The surface this binder came to cover was built mostly from helices, with a few loops alongside, and it mixed greasy side chains with polar and charged ones. It belonged to a pentatricopeptide repeat-containing protein from Rotaria magnacalcarata, possibly just one domain of it.

Here is the target sequence: MWVNIDFRYQSVNRLFIFFCLRKGKCGSIEKAKNVFNLVVDRDTITYTAMINAFALNGMGTQAVELYREMPNNLRNHVSQICVLNACSHAGLLHEARTIFNEISLKTESIITTMVDCLSRLFMFDEAQKLIEDYEKTNTPSIVMYS

And here is the starting design, a 74-residue minibinder: EISRSEREELVRRYVRKFNKALDSGSFSTAMELLIDFIEELKSRGLSPEEIEELVNPLFERLILDDVREFRRNN

Co-folded model of the target and the binder:
Amino acid sequence: MWVNIDFRYQSVNRLFIFFCLRKGKCGSIEKAKNVFNLVVDRDTITYTAMINAFALNGMGTQAVELYREMPNNLRNHVSQICVLNACSHAGLLHEARTIFNEISLKTESIITTMVDCLSRLFMFDEAQKLIEDYEKTNTPSIVMYS
Amino acid sequence: EISRSEREELVRRYVRKFNKALDSGSFSTAMELLIDFIEELKSRGLSPEEIEELVNPLFERLILDDVREFRRNN
């Protein structure tokens, strides 16, 4: 348990946010938000952990808003997976499509995440087309077909 | 003061244990290992910046595991 949190250490701040995520309690998300707001020089991991915290607590709109505030040069495949996952579970289909189209390097993990999103939102034809388009240029993963 | 060789071995040991904990589904054990790793690096005199470089990949793994677990349960 975190008794003496040293906010000067970014790693300690991230651990506190992850602890709040794992507990899944409402009070935990508010503590995570407070810690996030106190961090002075936020990096990729700090933003990404908070985006994921919003996603896991049913706050998909807030996850998208924070992703949009995140500097573009700090965004990576992990933050992109987190925000697409947030869209998927919050039913934010338009936002998911917009974010997905903005991603220049669509890794297998990004494609898999978007396929899951489309399938969860019953866009089966679009999901199938996305799989087919990826297979024309890449070696498919068994995870994508499950 | 810690040599480059001693640091690399320390990192390999903690990363191996951390990945094994996550592979077995023990998130709490992985978190404890990450805490222990940070404290060990601090005790060895590494700067906050050096510590962040070494632990950032482990944080990324934690996030991705959380996403996969959440997706499977929903």
């Amino acid at each position: 348990m975190w008794v003496n949190i040293d906010f000067r250490y970014q790693s300690v701040n991230r651990l506190f946010i992850f602890f709040c995520l794992r507990k899944g309690k409402c009070g935990s998300i508010e503590k995570a938000k407070n810690v996030f707001n106190l961090v002075v020089d936020r990096d990729t991991i700090t933003y990404t952990a908070m985006i994921n915290a919003f996603a896991l607590n049913g706050m998909g709109t807030q996850a998208v808003e924070l992703y949009r505030e995140m500097p573009n040069n700090l965004r990576n495949h992990v933050s992109q997976i987190c925000v697409l996952n947030a869209c998927s579970h919050a039913g934010l289909l338009h936002e998911a499509r917009t974010i997905f189209n903005e991603i220049s390097l669509k890794t297998e993990s990004i494609i898999t995440t978007m396929v899951d999103c489309l399938s969860r939102l019953f866009m089966f034809d679009e999901a199938q087309k996305l799989i087919e388009d990826y297979e024309k240029t890449n070696t498919p993963s068994i995870v994508m077909y499950s | 003061e810690i040599s480059r060789s001693e640091r690399e071995e320390l990192v390999r040991r903690y990363v191996r244990k951390f990945n094994k904990a996550l592979d077995s589904g023990s998130f709490s054990t992985a978190m404890e290992l990450l805490i222990d790793f940070i404290e060990e690096l601090k005790s060895r005199g590494l700067s906050p910046e050096e510590i962040e470089e070494l632990v950032n990949p482990l944080f990324e793994r934690l996030i991705l595991d959380d996403v996969r677990e959440f997706r499977r349960n929903n």

All the structures and outcomes were predicted by a model, and none was tested at the bench. Each mutant was compared with the template, meaning the best design up to that point. The starting design itself could not be placed on the target with confidence.

We began with I to Y at position 35, in the binder's second helix, and the model judged this mutant more likely to bind. The complex now had a credible arrangement, although the tyrosine only grazed the target's V3 and N4, too little to explain the gain. This became the template.

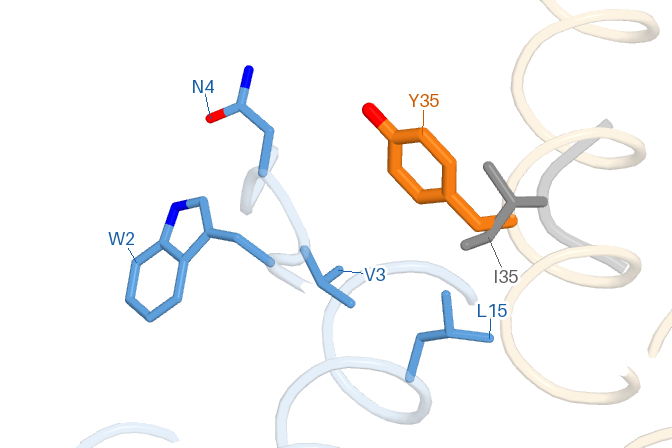
I to Y at position 35 near target W2, V3, N4 and L15, with the old side chain gray, the new one orange and target residues blue. Throughout, dashed lines are the polar contacts of just the one model drawn; the text goes by what most predictions agree on, which may be fewer bonds.

Further along that helix, K to Y at position 42 lowered the predicted chance of binding. The lysine had rested against the target's Y9, and the tyrosine did so too, adding a hydrogen bond. But the binder's P48 and I51 came away from Y9, and its N56 from target I45. The new bond apparently did not make up for those losses.

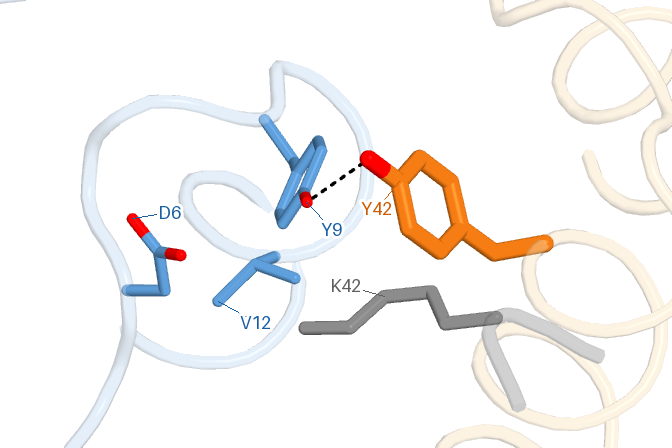
K to Y at position 42, with target D6, Y9 and V12.

The next mutant combined F to I at position 70 with N to Y at position 74, and was far less likely to bind, by the model. F70, in the third helix, had lain against the target's L56 and H89, while the backbone of N74, at the binder's tip, had hydrogen-bonded to target R120. No reliable placement remained, and either mutation could have been responsible.

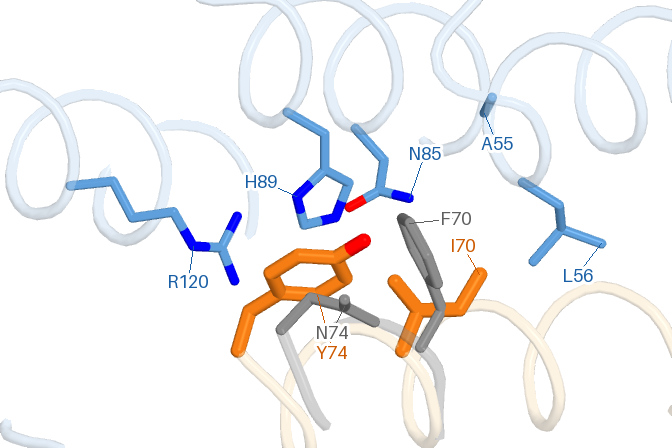
F to I at position 70 and N to Y at position 74, with target L56, H89 and R120.

With F to A at position 27 and R to Y at position 71, the model found binding less likely. Both side chains at position 27 merely brushed target R22. R71, however, had formed a salt bridge with the target's D116 and hydrogen bonds to T113 and R120, whereas tyrosine only leaned on D116. The binder's D66 also lost its hydrogen bond to target N52. Losing the arginine was the likelier cause, though this pair could not establish that.

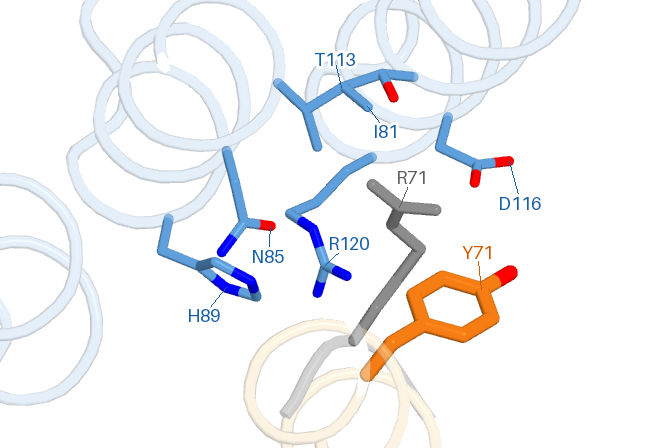
R to Y at position 71, with target T113, D116 and R120.

N to Y at position 56, in the third helix, also made binding less likely in the prediction. The asparagine had sat against the target's I45, and with tyrosine the model could not settle on a placement. Perhaps the ring needed more room than this spot offered.

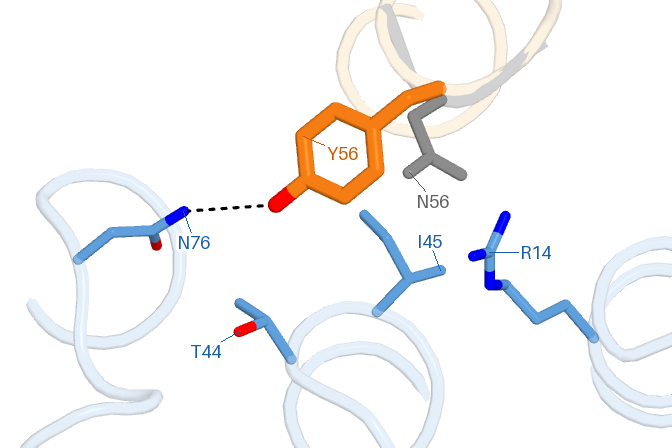
N to Y at position 56, with target R14, T44, I45 and N76.

Then came F to L at position 59 with N to Y at position 73, and the predicted likelihood of binding fell sharply. F59 had touched the target's L15 and I45, N73 had no consistent partner, and the mutant had no dependable docking. I would suspect the lost ring, but neither mutation was tried alone.

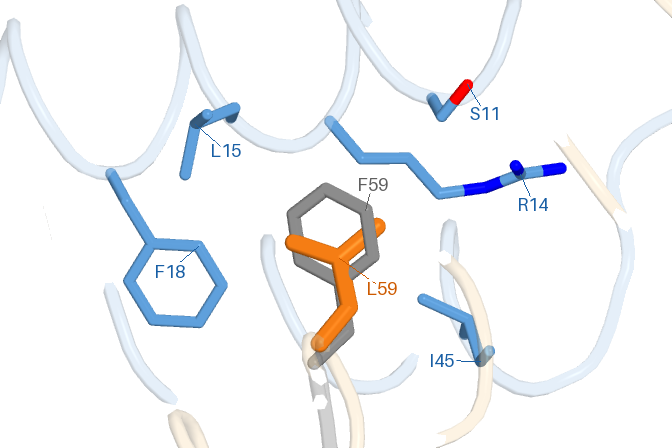
F to L at position 59, with target L15, F18 and I45.

For I to F at position 63, the model's verdict was much less likely to bind. In the middle of the third helix, the isoleucine had nestled among the target's T48, A49, N52 and V78. Phenylalanine left the placement uncertain, suggesting that being hydrophobic was not enough and that shape mattered here.

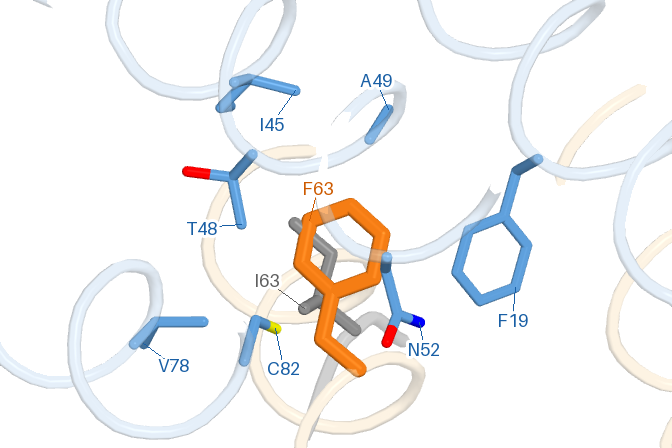
I to F at position 63, with target T48, A49, N52 and V78.

Back in the second helix, M to W at position 31 gave a mutant the model considered less likely to bind. Methionine had lain on the target's F19. Tryptophan kept that contact, reached M1 and L15, and hydrogen-bonded to the L15 backbone. The contacts did not explain the decline, a reminder that touching more of the target need not help.

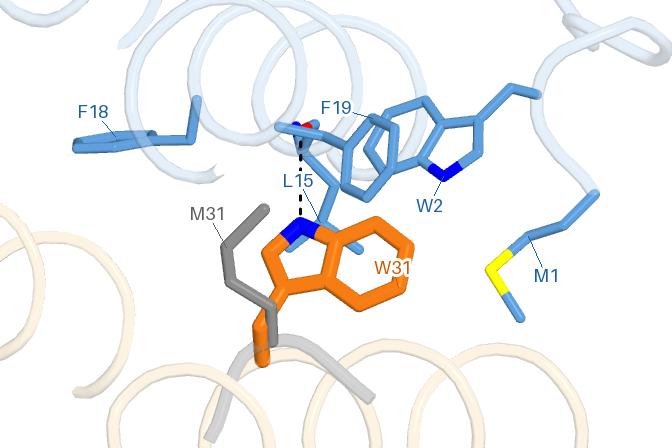
M to W at position 31, with target M1, L15 and F19.

Pairing F to V at position 59 with R to K at position 71 made binding far less likely, by the model, and left no trustworthy placement. Valine offered much less surface for the target's L15 and I45. Lysine kept the positive charge but lacked arginine's broad, forked end, which could serve target T113 and D116 together. Either change might have hurt.

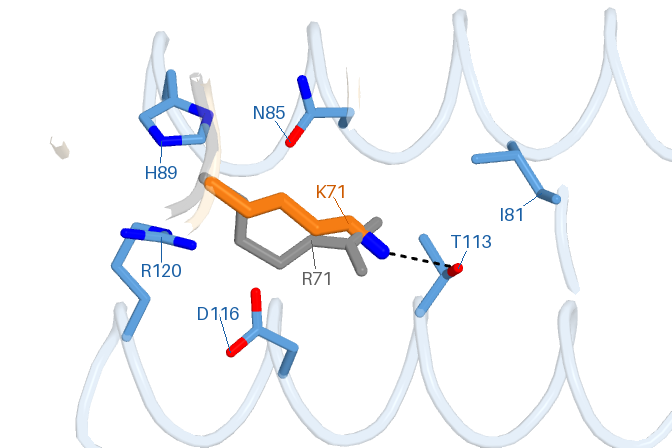
R to K at position 71, with target T113, D116 and R120.

R to A at position 71, by itself, reduced the modelled chance of binding. Alanine could supply neither the salt bridge to the target's D116 nor the hydrogen bond to T113, and the docking became uncertain. This was direct support for the arginine mattering.

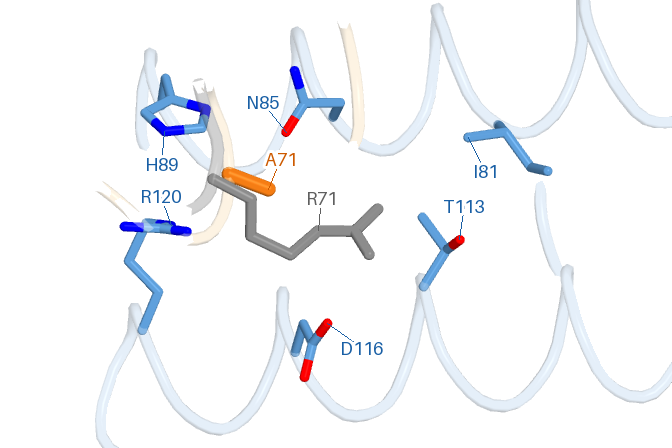
R to A at position 71, with target T113, D116 and R120.

D to Q at position 66, in the third helix, came out more likely to bind in the model. The aspartate had made a salt bridge with the target's R22 and a hydrogen bond to its N52. Glutamine gave up the bridge, kept the hydrogen bond and settled against target L21, while the binder's M31 gained contact with R22. A longer, neutral side chain may have better suited this partly greasy spot. The template now carried Y35 and Q66.

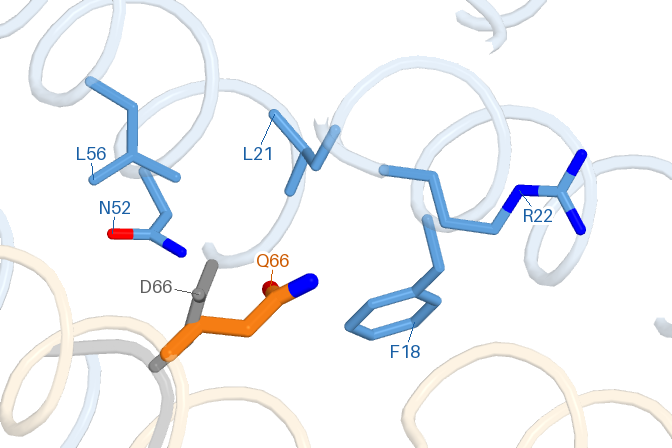
D to Q at position 66, with target L21, R22 and N52.

On that template, L to Y at position 34 together with I to A at position 63 was predicted to be far less likely to bind. L34 had touched the target's L15, and I63 had filled the space among F18, T48, A49, N52 and V78. The model could no longer place the binder firmly. Alanine may have left a hollow, or tyrosine may have crowded its neighbors.

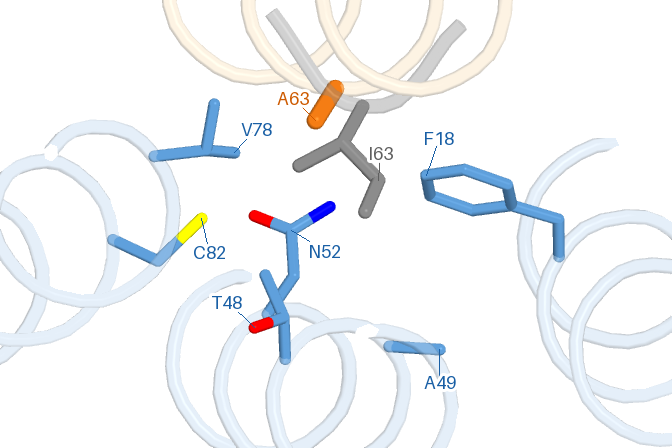
I to A at position 63, with target F18, T48, A49, N52 and V78.

I to W at position 63 likewise left the mutant much less likely to bind, according to the model. The isoleucine's fit around target T48, A49 and V78 gave way to no convincing arrangement at all. Taken with phenylalanine and, less cleanly, alanine, this suggested a pocket sized for a medium, branched side chain.

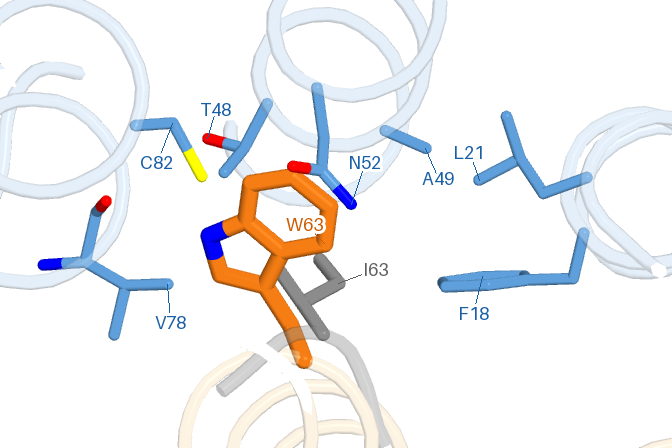
I to W at position 63, laid onto the earlier design's pose, with target F18, T48, A49, N52 and V78.

Near the start of the third helix, E to F at position 52 made predicted binding less likely. The glutamate had sat close to the target's D43, negative beside negative. Phenylalanine removed that repulsion and met target I45, but the binder shifted. Its I38 left target S11, and its N56 and F59 left target R14. Removing the charge conflict was evidently not sufficient.

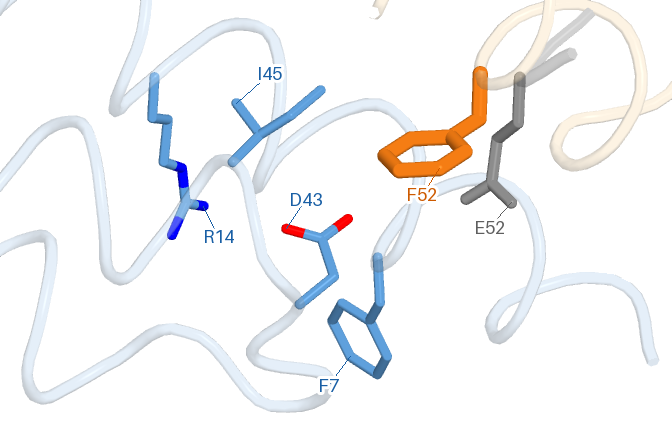
E to F at position 52, with target R14, D43 and I45.

The model rated S to H at position 28, combined with E to K at position 52, more likely to bind. Serine had hydrogen-bonded to the target's R22, whereas histidine found no stable partner. Lysine ended the repulsion with target D43, hydrogen-bonded to S11 and lay against V12. The binder moved, bringing its M31, L34 and Y35 onto target F16, as M31 left target F18 and R22, and Y35 left L15. That hydrophobic cluster may have been the benefit, although neither mutation could take sole credit. Both joined the template.

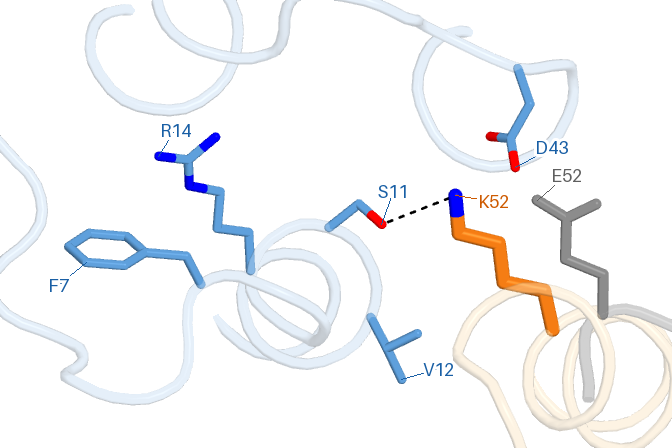
E to K at position 52, with target S11, V12 and D43.

After F to V at position 27, binding was far less likely by the model's reckoning. In the new template, F27 lay on the target's F19, while valine only skimmed R22. The binder shifted again, with M31 moving to target F18, Y35 to L15 and K52 into a salt bridge with D43, and the cluster on F16 came apart. The ring had probably helped hold the second helix in position.

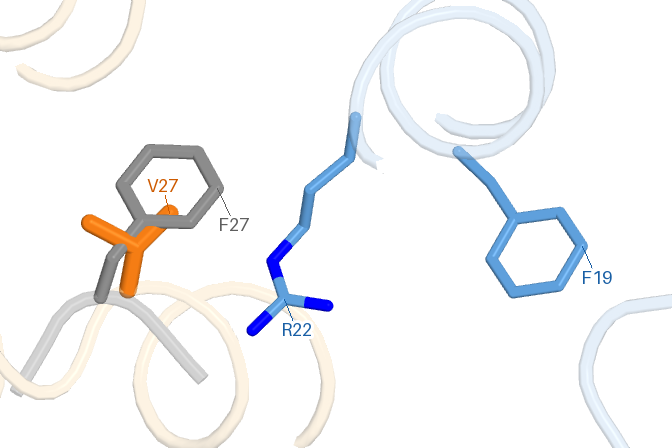
F to V at position 27, with target F19 and R22.

N to R at position 56 brought a steep drop in the predicted chance of binding. Arginine touched the target's I45, just as asparagine had. Elsewhere, though, the binder's M31 and L34 lost target F16, and its K52 traded the hydrogen bond to S11 for a salt bridge with D43. As with tyrosine, a larger side chain here seemed to disturb the wider fit.

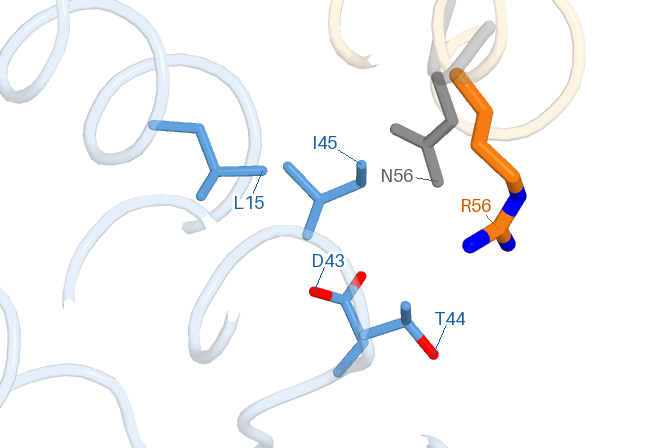
N to R at position 56, with target D43, T44 and I45.

F to L at position 70 produced a mutant that the model saw as much less likely to bind. Phenylalanine had touched the target's K23, L56 and H89, and leucine missed K23. The binder's V67 gained target I81, but M31 lost F16 and K52 lost its bond to S11. The broad ring may have steadied the whole interface, which would also fit the earlier result with isoleucine.

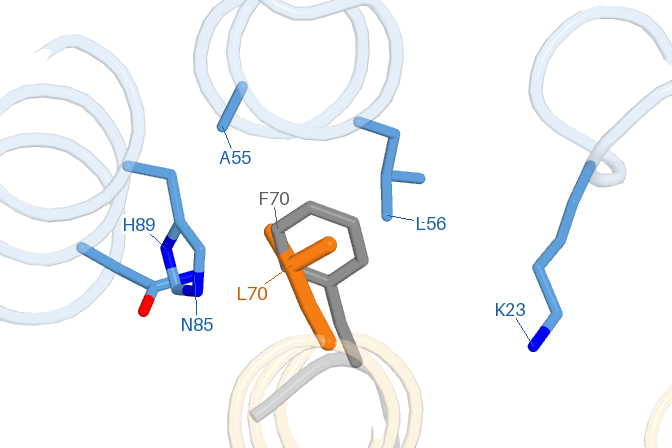
F to L at position 70, with target K23, L56 and H89.

The best design overall therefore carried H28, Y35, K52 and Q66. By the model, it was far more likely to bind than the starting design, and its interface was predicted with confidence.

Here is its sequence: EISRSEREELVRRYVRKFNKALDSGSFHTAMELLYDFIEELKSRGLSPEEIKELVNPLFERLILDQVREFRRNN

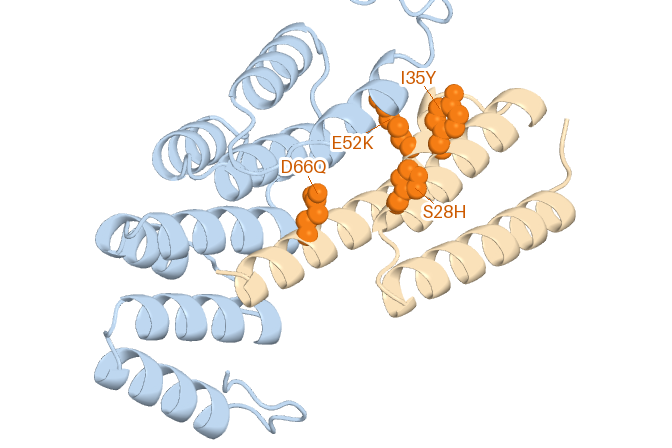
The whole final complex, with the target pale blue, the binder pale orange and the side chains that differ from the start as orange spheres.

So what did this target want? The predictions favored two helices laying hydrophobic side chains across its F16 and F19. The binder's M31, L34, Y35 and I38 gathered on F16, an aromatic F27 covered F19, and F59 reached both. They also favored a medium, branched isoleucine at position 63, among the target's T48, A49, N52 and V78, and a phenylalanine ring at position 70, against its K23, L56 and H89.

Among the polar positions, the model preferred arginine at 71 for the target's T113 and D116, neutral glutamine at 66 for its N52, and compact asparagine at 56 beside its I45. Lysine stayed at 42, by target Y9 and N13, and lysine at 52 reached target S11, though it was only tested alongside H28.

The predictions argued against bulkier side chains at binder positions 31, 42, 56 and 63, and against trimming those at 27, 70 and 71. An extra hydrogen bond or salt bridge was no guarantee of improvement, especially when contacts elsewhere on the surface were lost along the way.